# Substitutions in a minibinder for a bacterial DNA methyltransferase

The target is a bacterial site-specific DNA-methyltransferase (adenine-specific).

Target sequence: MADIYYRPDKFTQDMVAQMQGNIKTDRSPEDLLFQVLLDWGVDLTLPVGRETIKGNEVFFVDGNALAACFAKNGEVTEDFCKELAKREPLRIVFRDAGFKDDSVKINIQQIFKLMSPHTEVKTI

Starting binder: ETIYRLRIYFTERDGKPVAVIAYSNLNKEEITFNKIKEEPVDPIDEPKAVYSADITEEELKLFQ

The predicted pose of the binder on its target:
């Protein structure tokens, strides 16, 4: 293993340790998208678009391949999801907090099953 | 002055903890995640979270 003592790697490790001590609690929708892309092995260089649909911000990665909506406070509604299903994304991700209750969550899964059955629906 | 958002995400590669380090240009409306590198790191208490800081271009050069 070759160690280069002047490389940014040492500086980066020191900065990582400092950031662990100064955890930011403000998690933006872009931060959540970054995490999703990395967790799912999605190429970070793919183009990211965003739209407002029925008042909710939706990210579209690589066209309609991945849709992501990080709305919360029960703002993910059935009518909104019907519009999303028309886009026929390969994968879609919601926040669990975006559903008013489990009944809405179940109904939304049924909307995708009927309108876009190839769509993989995930929650975070 | 151009401001960047540096992001670090702690994850695993082949069971080993790594930090994925990237930045985006806050002066632009388009979202681009520019990966700098992945670094081996010591395990942390709260993995699977994005840590971020807003930095200048001069500070960004220290990571490149």
């Amino acid at each position: 293993m070759a160690d280069i003592y002047y490389r940014p790697d040492k500086f980066t490790q020191d900065m990582v340790a400092q950031m662990q001590g100064n955890i930011k609690t403000d998690r933006s929708p872009e931060d959540l998208l970054f995490q999703v892309l990395l967790d799912w092995g999605v190429d970070l260089t793919l183009p990211v678009g965003r739209e407002t649909i029925k008042g909710n911000e939706v990210f579209f990665v690589d066209g309609n391949a991945l849709a992501a909506c990080f709305a919360k406070n029960g703002e993910v509604t059935e009518d909104f999801c019907k519009e999303l299903a028309k886009r026929e994304p390969l994968r879609i991700v919601f926040r669990d907090a975006g559903f008013k209750d489990d009944s809405v969550k179940i109904n939304i899964q049924q909307i995708f099953k009927l309108m876009s059955p190839h769509t993989e629906v995930k929650t975070i | 002055e151009t401001i960047y958002r540096l992001r670090i995400y702690f994850t695993e590669r082949d069971g080993k903890p790594v930090a994925v380090i990237a930045y985006s240009n806050l002066n632009k409306e388009e979202i681009t995640f520019n990966k700098i590198k992945e670094e081996p790191v010591d395990p942390i208490d709260e993995p699977k979270a994005v840590y971020s800081a807003d930095i200048t271009e001069e500070e960004l050069k220290l990571f490149q």

All structures and outcomes here are computed predictions, untested by experiment.

## R7K/Y51F

Q: Binder R7 forms a salt bridge with target D31 and rests on F34, while binder Y51 touches target I23. Where does R7K/Y51F belong: stronger, weaker or unchanged?

A: Predicted weaker. K7 keeps both partners and F51 adds target M19, so the contacts do not explain the decline.

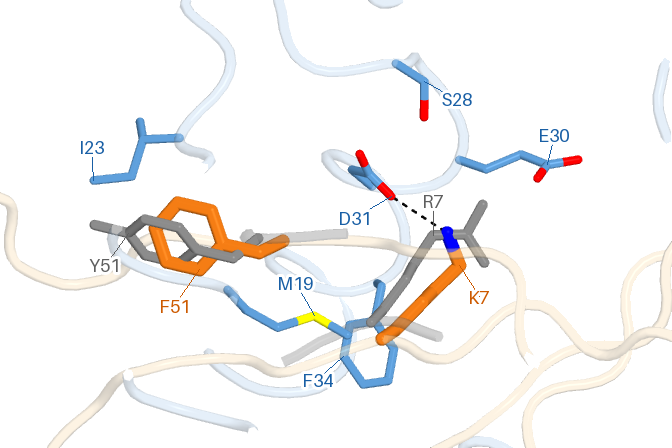
R7K/Y51F, with old side chains gray, new ones orange, and target residues including M19, I23, D31 and F34 blue. Throughout, dashed lines are the polar contacts of just the one model drawn; the description keeps to bonds found in a majority of the models.

## Y51F/A53S

Q: On the binder's fourth strand, Y51 meets target I23 and A53 grazes target M19. Does Y51F/A53S loosen the hold?

A: Yes, the predicted hold is far weaker. F51 keeps I23 and S53 only brushes M19 and I23, but the binder shifts and its V50 leaves target F34. Neither substitution can be blamed alone.

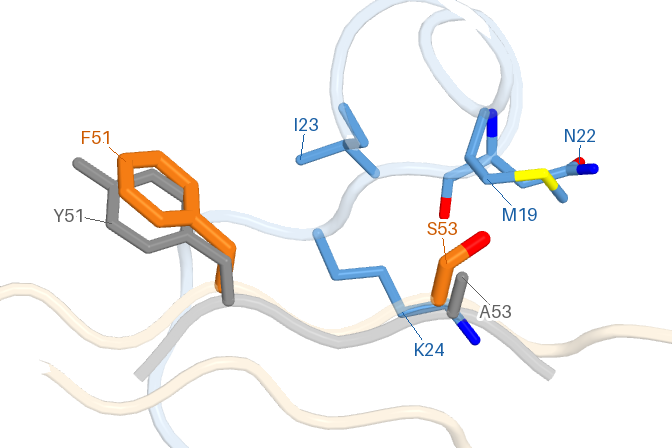
Y51F/A53S near target M19, N22 and I23.

## F33G/A53W

Q: Binder loop residue F33 nestles among target L33, F34, L37 and L44, and binder A53 grazes target M19. How would binding shift with F33G/A53W?

A: It is expected to weaken greatly, and no reliable pose emerges. Glycine probably leaves that hydrophobic patch uncovered, though the bulky tryptophan may contribute.

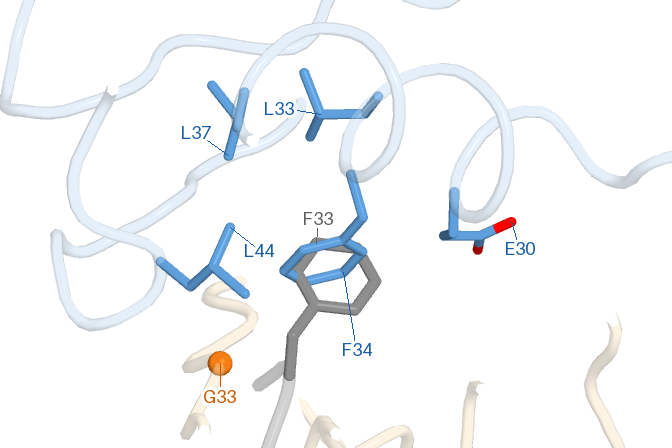
F33G beside target L33, F34, L37 and L44.

## A19L/F33A

Q: Binder A19, on the second strand, has no steady partner, while F33 covers the target's hydrophobic patch. Is predicted binding lower or higher after A19L/F33A?

A: Much lower. In a different pose, L19 brushes target Y6 and A33 reaches only target L44. Alanine seems too small to replace the ring.

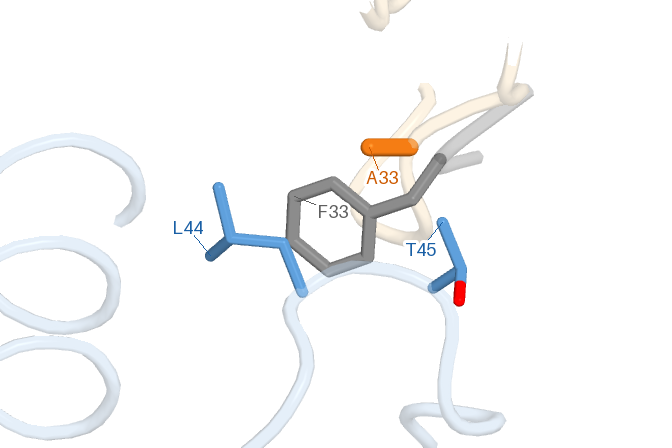
F33A near target L44 and T45, with the old binder laid onto the new pose.

## Y9L/E39Y

Q: Binder Y9, on the first strand, lies against target F34, Q35 and L38 and hydrogen bonds to D39. Binder E39, on the third, touches target D9 and T12. Is Y9L/E39Y favourable or unfavourable?

A: Strongly unfavourable, as modelled. Y39 keeps only T12, and L9 loses D39, which bonds to binder T11 instead. Leucine's shorter reach and missing hydroxyl may be to blame.

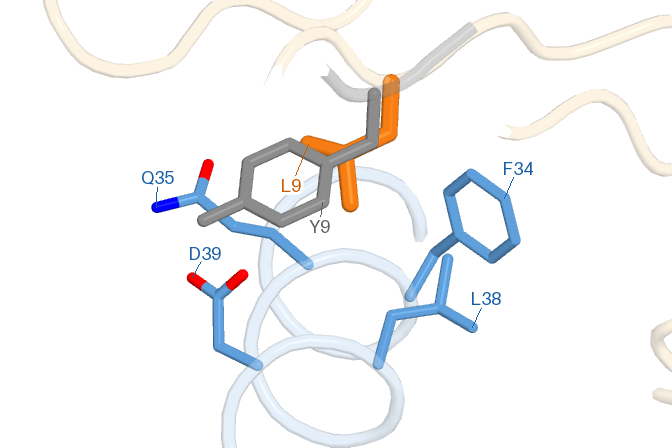
Y9L against target F34, Q35, L38 and D39.

## A53E

Q: Binder A53 only just reaches target M19. Any binding benefit from A53E?

A: Yes, a predicted benefit, and this becomes the best design so far. E53 still only grazes M19, so the contacts offer no explanation.

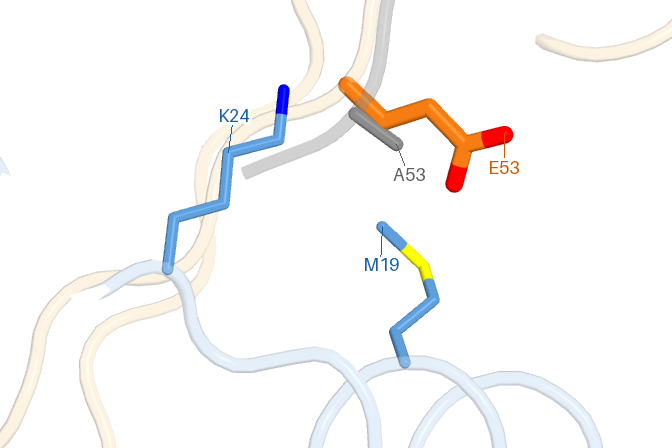
A53E near target M19 and K24.

## L6E/S52D

Q: Binder L6, on the first strand, rests on target M19, and binder S52 skims target K24 and D31. Is L6E/S52D stronger, weaker or unchanged?

A: Predicted far weaker, with no dependable pose. Plausibly, a charge suits greasy M19 poorly, and aspartate repels D31.

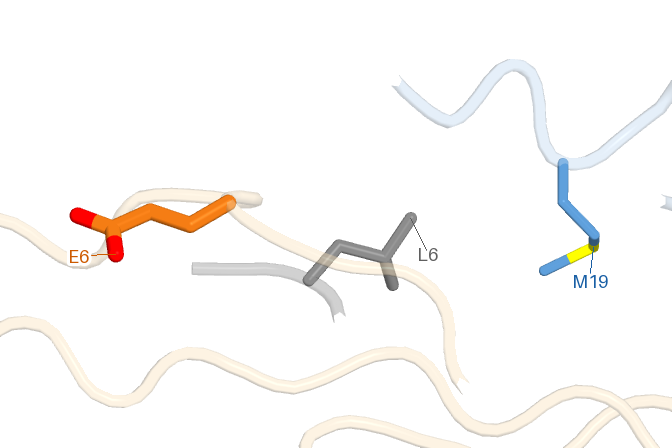
L6E beside target M19.

## F33M/E53W

Q: Binder F33 fills the hydrophobic patch, and E53 grazes target M19. Does F33M/E53W reduce the hold?

A: Yes, the computed hold drops sharply. W53 spreads over target V16, M19, N22 and I23, but M33 keeps only target F34 and L44. The binder shifts, and its Y9 loses target D39. The added surface apparently cannot repay these losses.

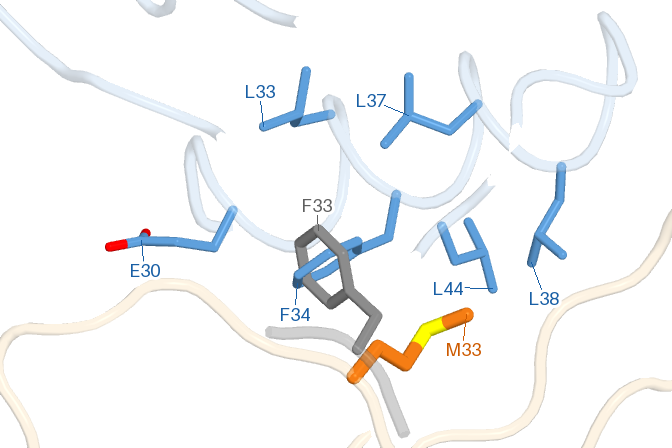
F33M among target L33, F34, L37 and L44.

## K48N/V50R

Q: On the fourth strand, binder K48 forms a salt bridge with target D39, and V50 touches target D31, F34 and Q35. What would K48N/V50R do to binding?

A: The prediction is a large loss, without a trustworthy pose. Arginine may crowd the valine's site, and asparagine cannot keep the salt bridge.

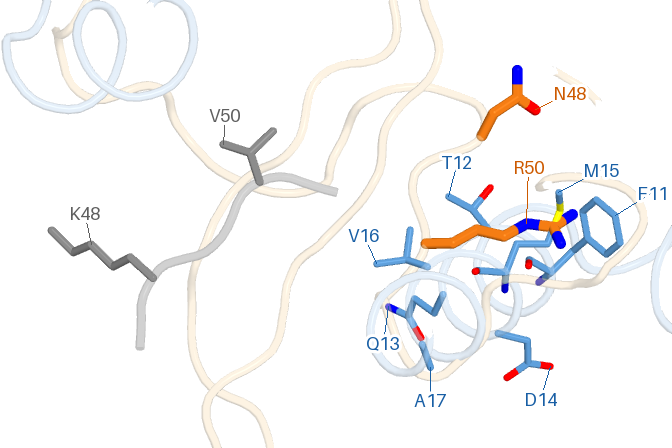
K48N/V50R laid onto the earlier pose, with target F11 through A17.

## I31L/E39I

Q: Binder loop residue I31 touches target E30, V48, R50 and F59, while binder E39 now skims target T12 and Q13. Is binding lower or higher after I31L/E39I?

A: Predicted higher, so both join A53E in the best design so far. L31 gives up R50, while I39 settles against target T12, Q13 and V16. A hydrophobic side chain may suit that helix face better, though the two effects are not separated.

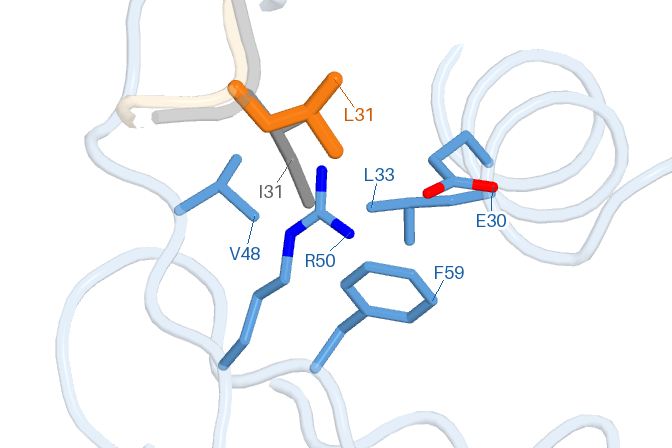
I31L near target E30, V48, R50 and F59.

## R7F/K48G

Q: Binder R7 touches target E30 and F34 and pairs with D31. Binder K48 pairs with target D39 and makes a backbone hydrogen bond to R27. Is R7F/K48G favourable or unfavourable?

A: Neither; it is predicted to be about neutral and is not kept. Both salt bridges go, but F7 retains E30 and F34, G48 makes a backbone bond to target Q35, and binder V50 regains target F34 and Q35. The changes may offset each other.

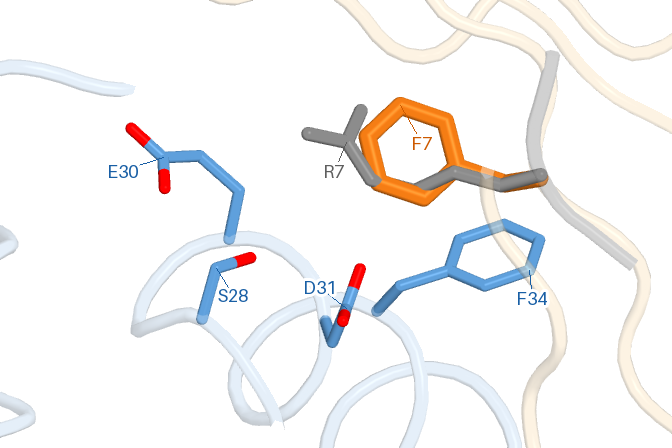
R7F beside target E30, D31 and F34.

## K48G

Q: Binder K48 links to target R27 and D39. Any benefit from K48G alone?

A: Essentially no predicted benefit or harm, so K48 stays. The backbone bond moves to target Q35 and binder V50 regains target F34 and Q35, perhaps making up for the salt bridge.

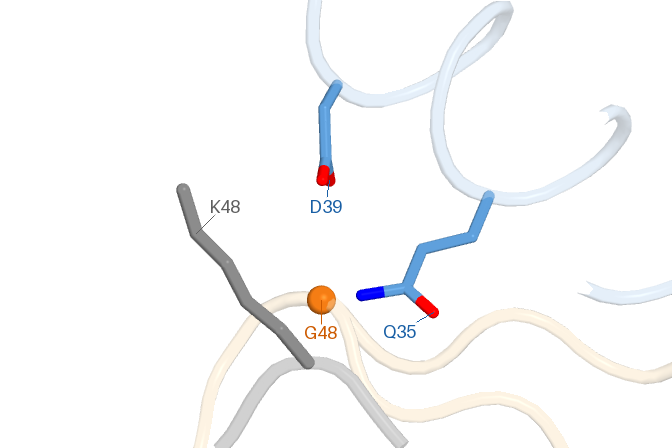
K48G near target Q35 and D39.

## Y9K

Q: Binder Y9 lies on target F34, Q35 and L38 and hydrogen bonds to D39. Which bin takes Y9K: stronger, weaker or unchanged?

A: Far weaker, by prediction. K9 keeps those neighbours and forms a salt bridge with D39, while binder K48 loses its own. A flexible, charged chain seems a poor substitute for the broad ring.

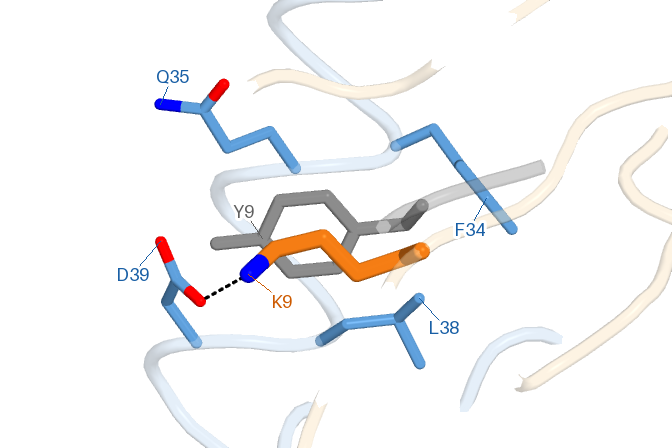
Y9K against target F34, Q35, L38 and D39.

## R7Y/L62K

Q: Binder R7 pairs with target D31, and L62, in the binder's helix, rests on target F11. Does R7Y/L62K weaken the hold?

A: Yes, the modelled hold is reduced. Y7 touches target E30 and F34 without the salt bridge, and K62 stays on F11. Either the lost pairing or a charge beside that ring could be responsible.

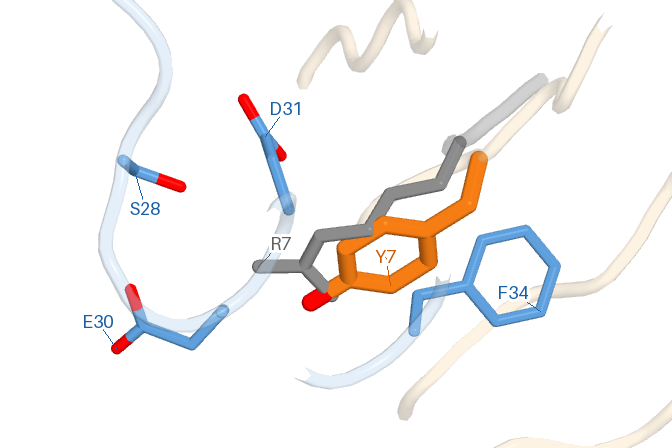
R7Y beside target E30, D31 and F34.

## F33V/K48Y

Q: Binder F33 occupies the hydrophobic patch, and K48 links to target R27 and D39. How would binding respond to F33V/K48Y?

A: It is predicted to fall steeply, leaving no credible pose. Valine probably underfills the patch, although tyrosine may also interfere.

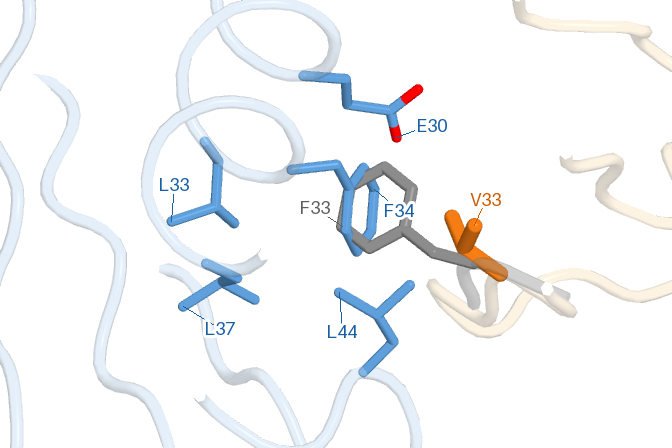
F33V among target L33, F34, L37 and L44.

## P43K/K48G

Q: Binder loop residue P43 brushes target Q20, and K48 links to target R27 and D39. Is binding lower or higher after P43K/K48G?

A: Predicted higher, and both enter the best design so far. Binder K43 and D45 make backbone hydrogen bonds to Q20, G48 makes one to target Q35, and binder R5 pairs with target D31. Since K48G alone is neutral, the gain likely comes from P43K or the combination, perhaps because removing proline frees the loop.

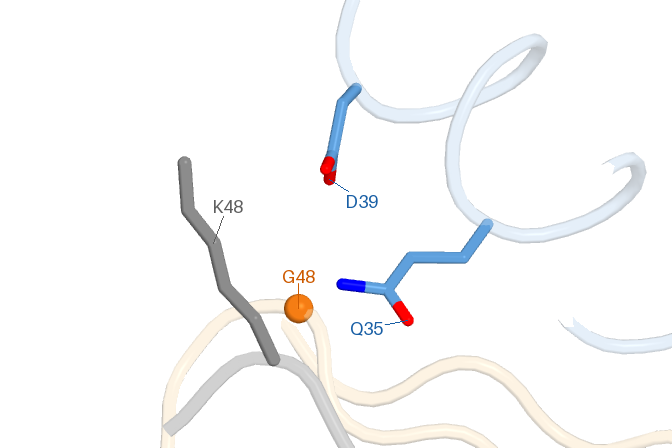
K48G beside target Q35 and D39.

## Y51F/L62K

Q: Binder Y51 now touches target M19, N22 and I23. Binder L62 rests on target F11, with a backbone bond to T12. Is Y51F/L62K favourable or unfavourable?

A: Neither; the computed result is about the same, and the pair is not kept. F51 retains M19 and I23, while K62 merely skims target T12 and M15. The hydroxyl and the leucine appear dispensable in this design.

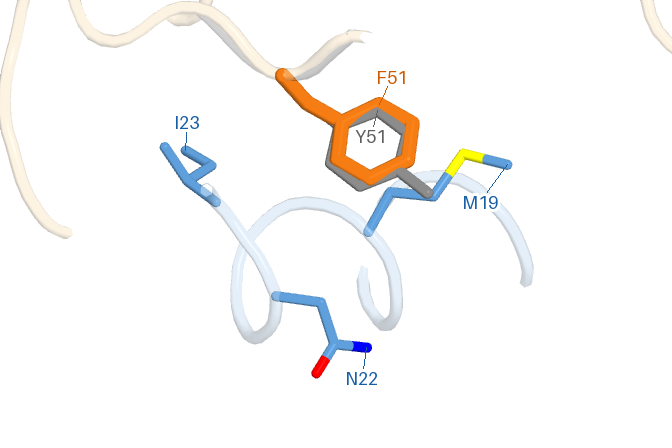
Y51F against target M19, N22 and I23.

## Y51D

Q: Binder Y51 covers target M19, N22 and I23. Does Y51D bring any benefit?

A: None. It is a severe predicted liability, with no reliable pose. This largely nonpolar surface, which accepts phenylalanine, probably cannot accommodate a small charged group.

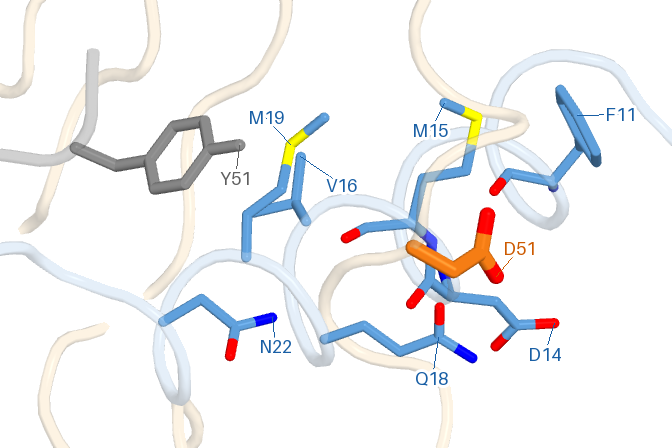
Y51D laid onto the earlier pose, with target residues including M15, M19 and N22.

## R7N/F10S

Q: On the first strand, binder R7 meets target E30, D31 and F34, and F10 meets target V16, Q20 and I23. Is R7N/F10S stronger, weaker or unchanged?

A: Predicted much weaker. N7 keeps F34 and hydrogen bonds to D31, S10 bonds to Q20, and binder K43 and D45 lose Q20. The new bonds apparently cannot replace the ring, salt bridge and loop contacts.

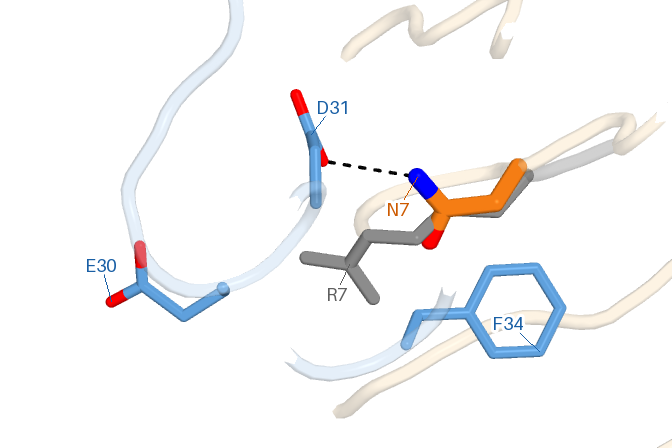
R7N beside target E30, D31 and F34.

## What this target wants

The best design overall carries I31L/E39I/P43K/K48G/A53E and is predicted to bind far better than the start, with a confidently modelled interface.

Final binder: ETIYRLRIYFTERDGKPVAVIAYSNLNKEELTFNKIKEIPVDKIDEPGAVYSEDITEEELKLFQ

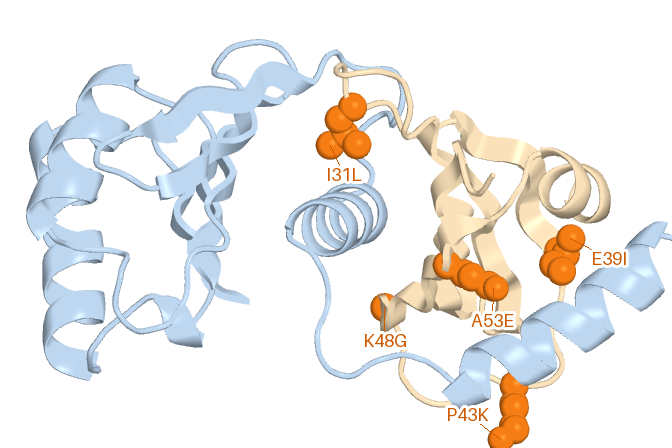
The final complex, with the target pale blue, the binder pale orange and the substituted side chains as orange spheres.

The predictions favour aromatic binder residues against the target's helices: F33 on target L33, F34, L37 and L44; Y9 on target F34 and L38, bonding to D39; a ring at 51 over target M19 and I23, most safely tyrosine; and F10 on target V16, Q20 and I23. Single substitutions support positions 9 and 51, whereas the evidence for 10 and 33 comes from pairs.

Around these rings, they favour binder R7 facing target D31, aliphatic side chains at 6, 31, 39 and 50, K43 together with G48 for backbone bonds to target Q20 and Q35, and glutamate at 53 for reasons unclear.

They argue against replacing the rings with small, flexible or charged side chains, even when a new hydrogen bond or salt bridge results, and more tentatively against charges at binder positions 6 and 50.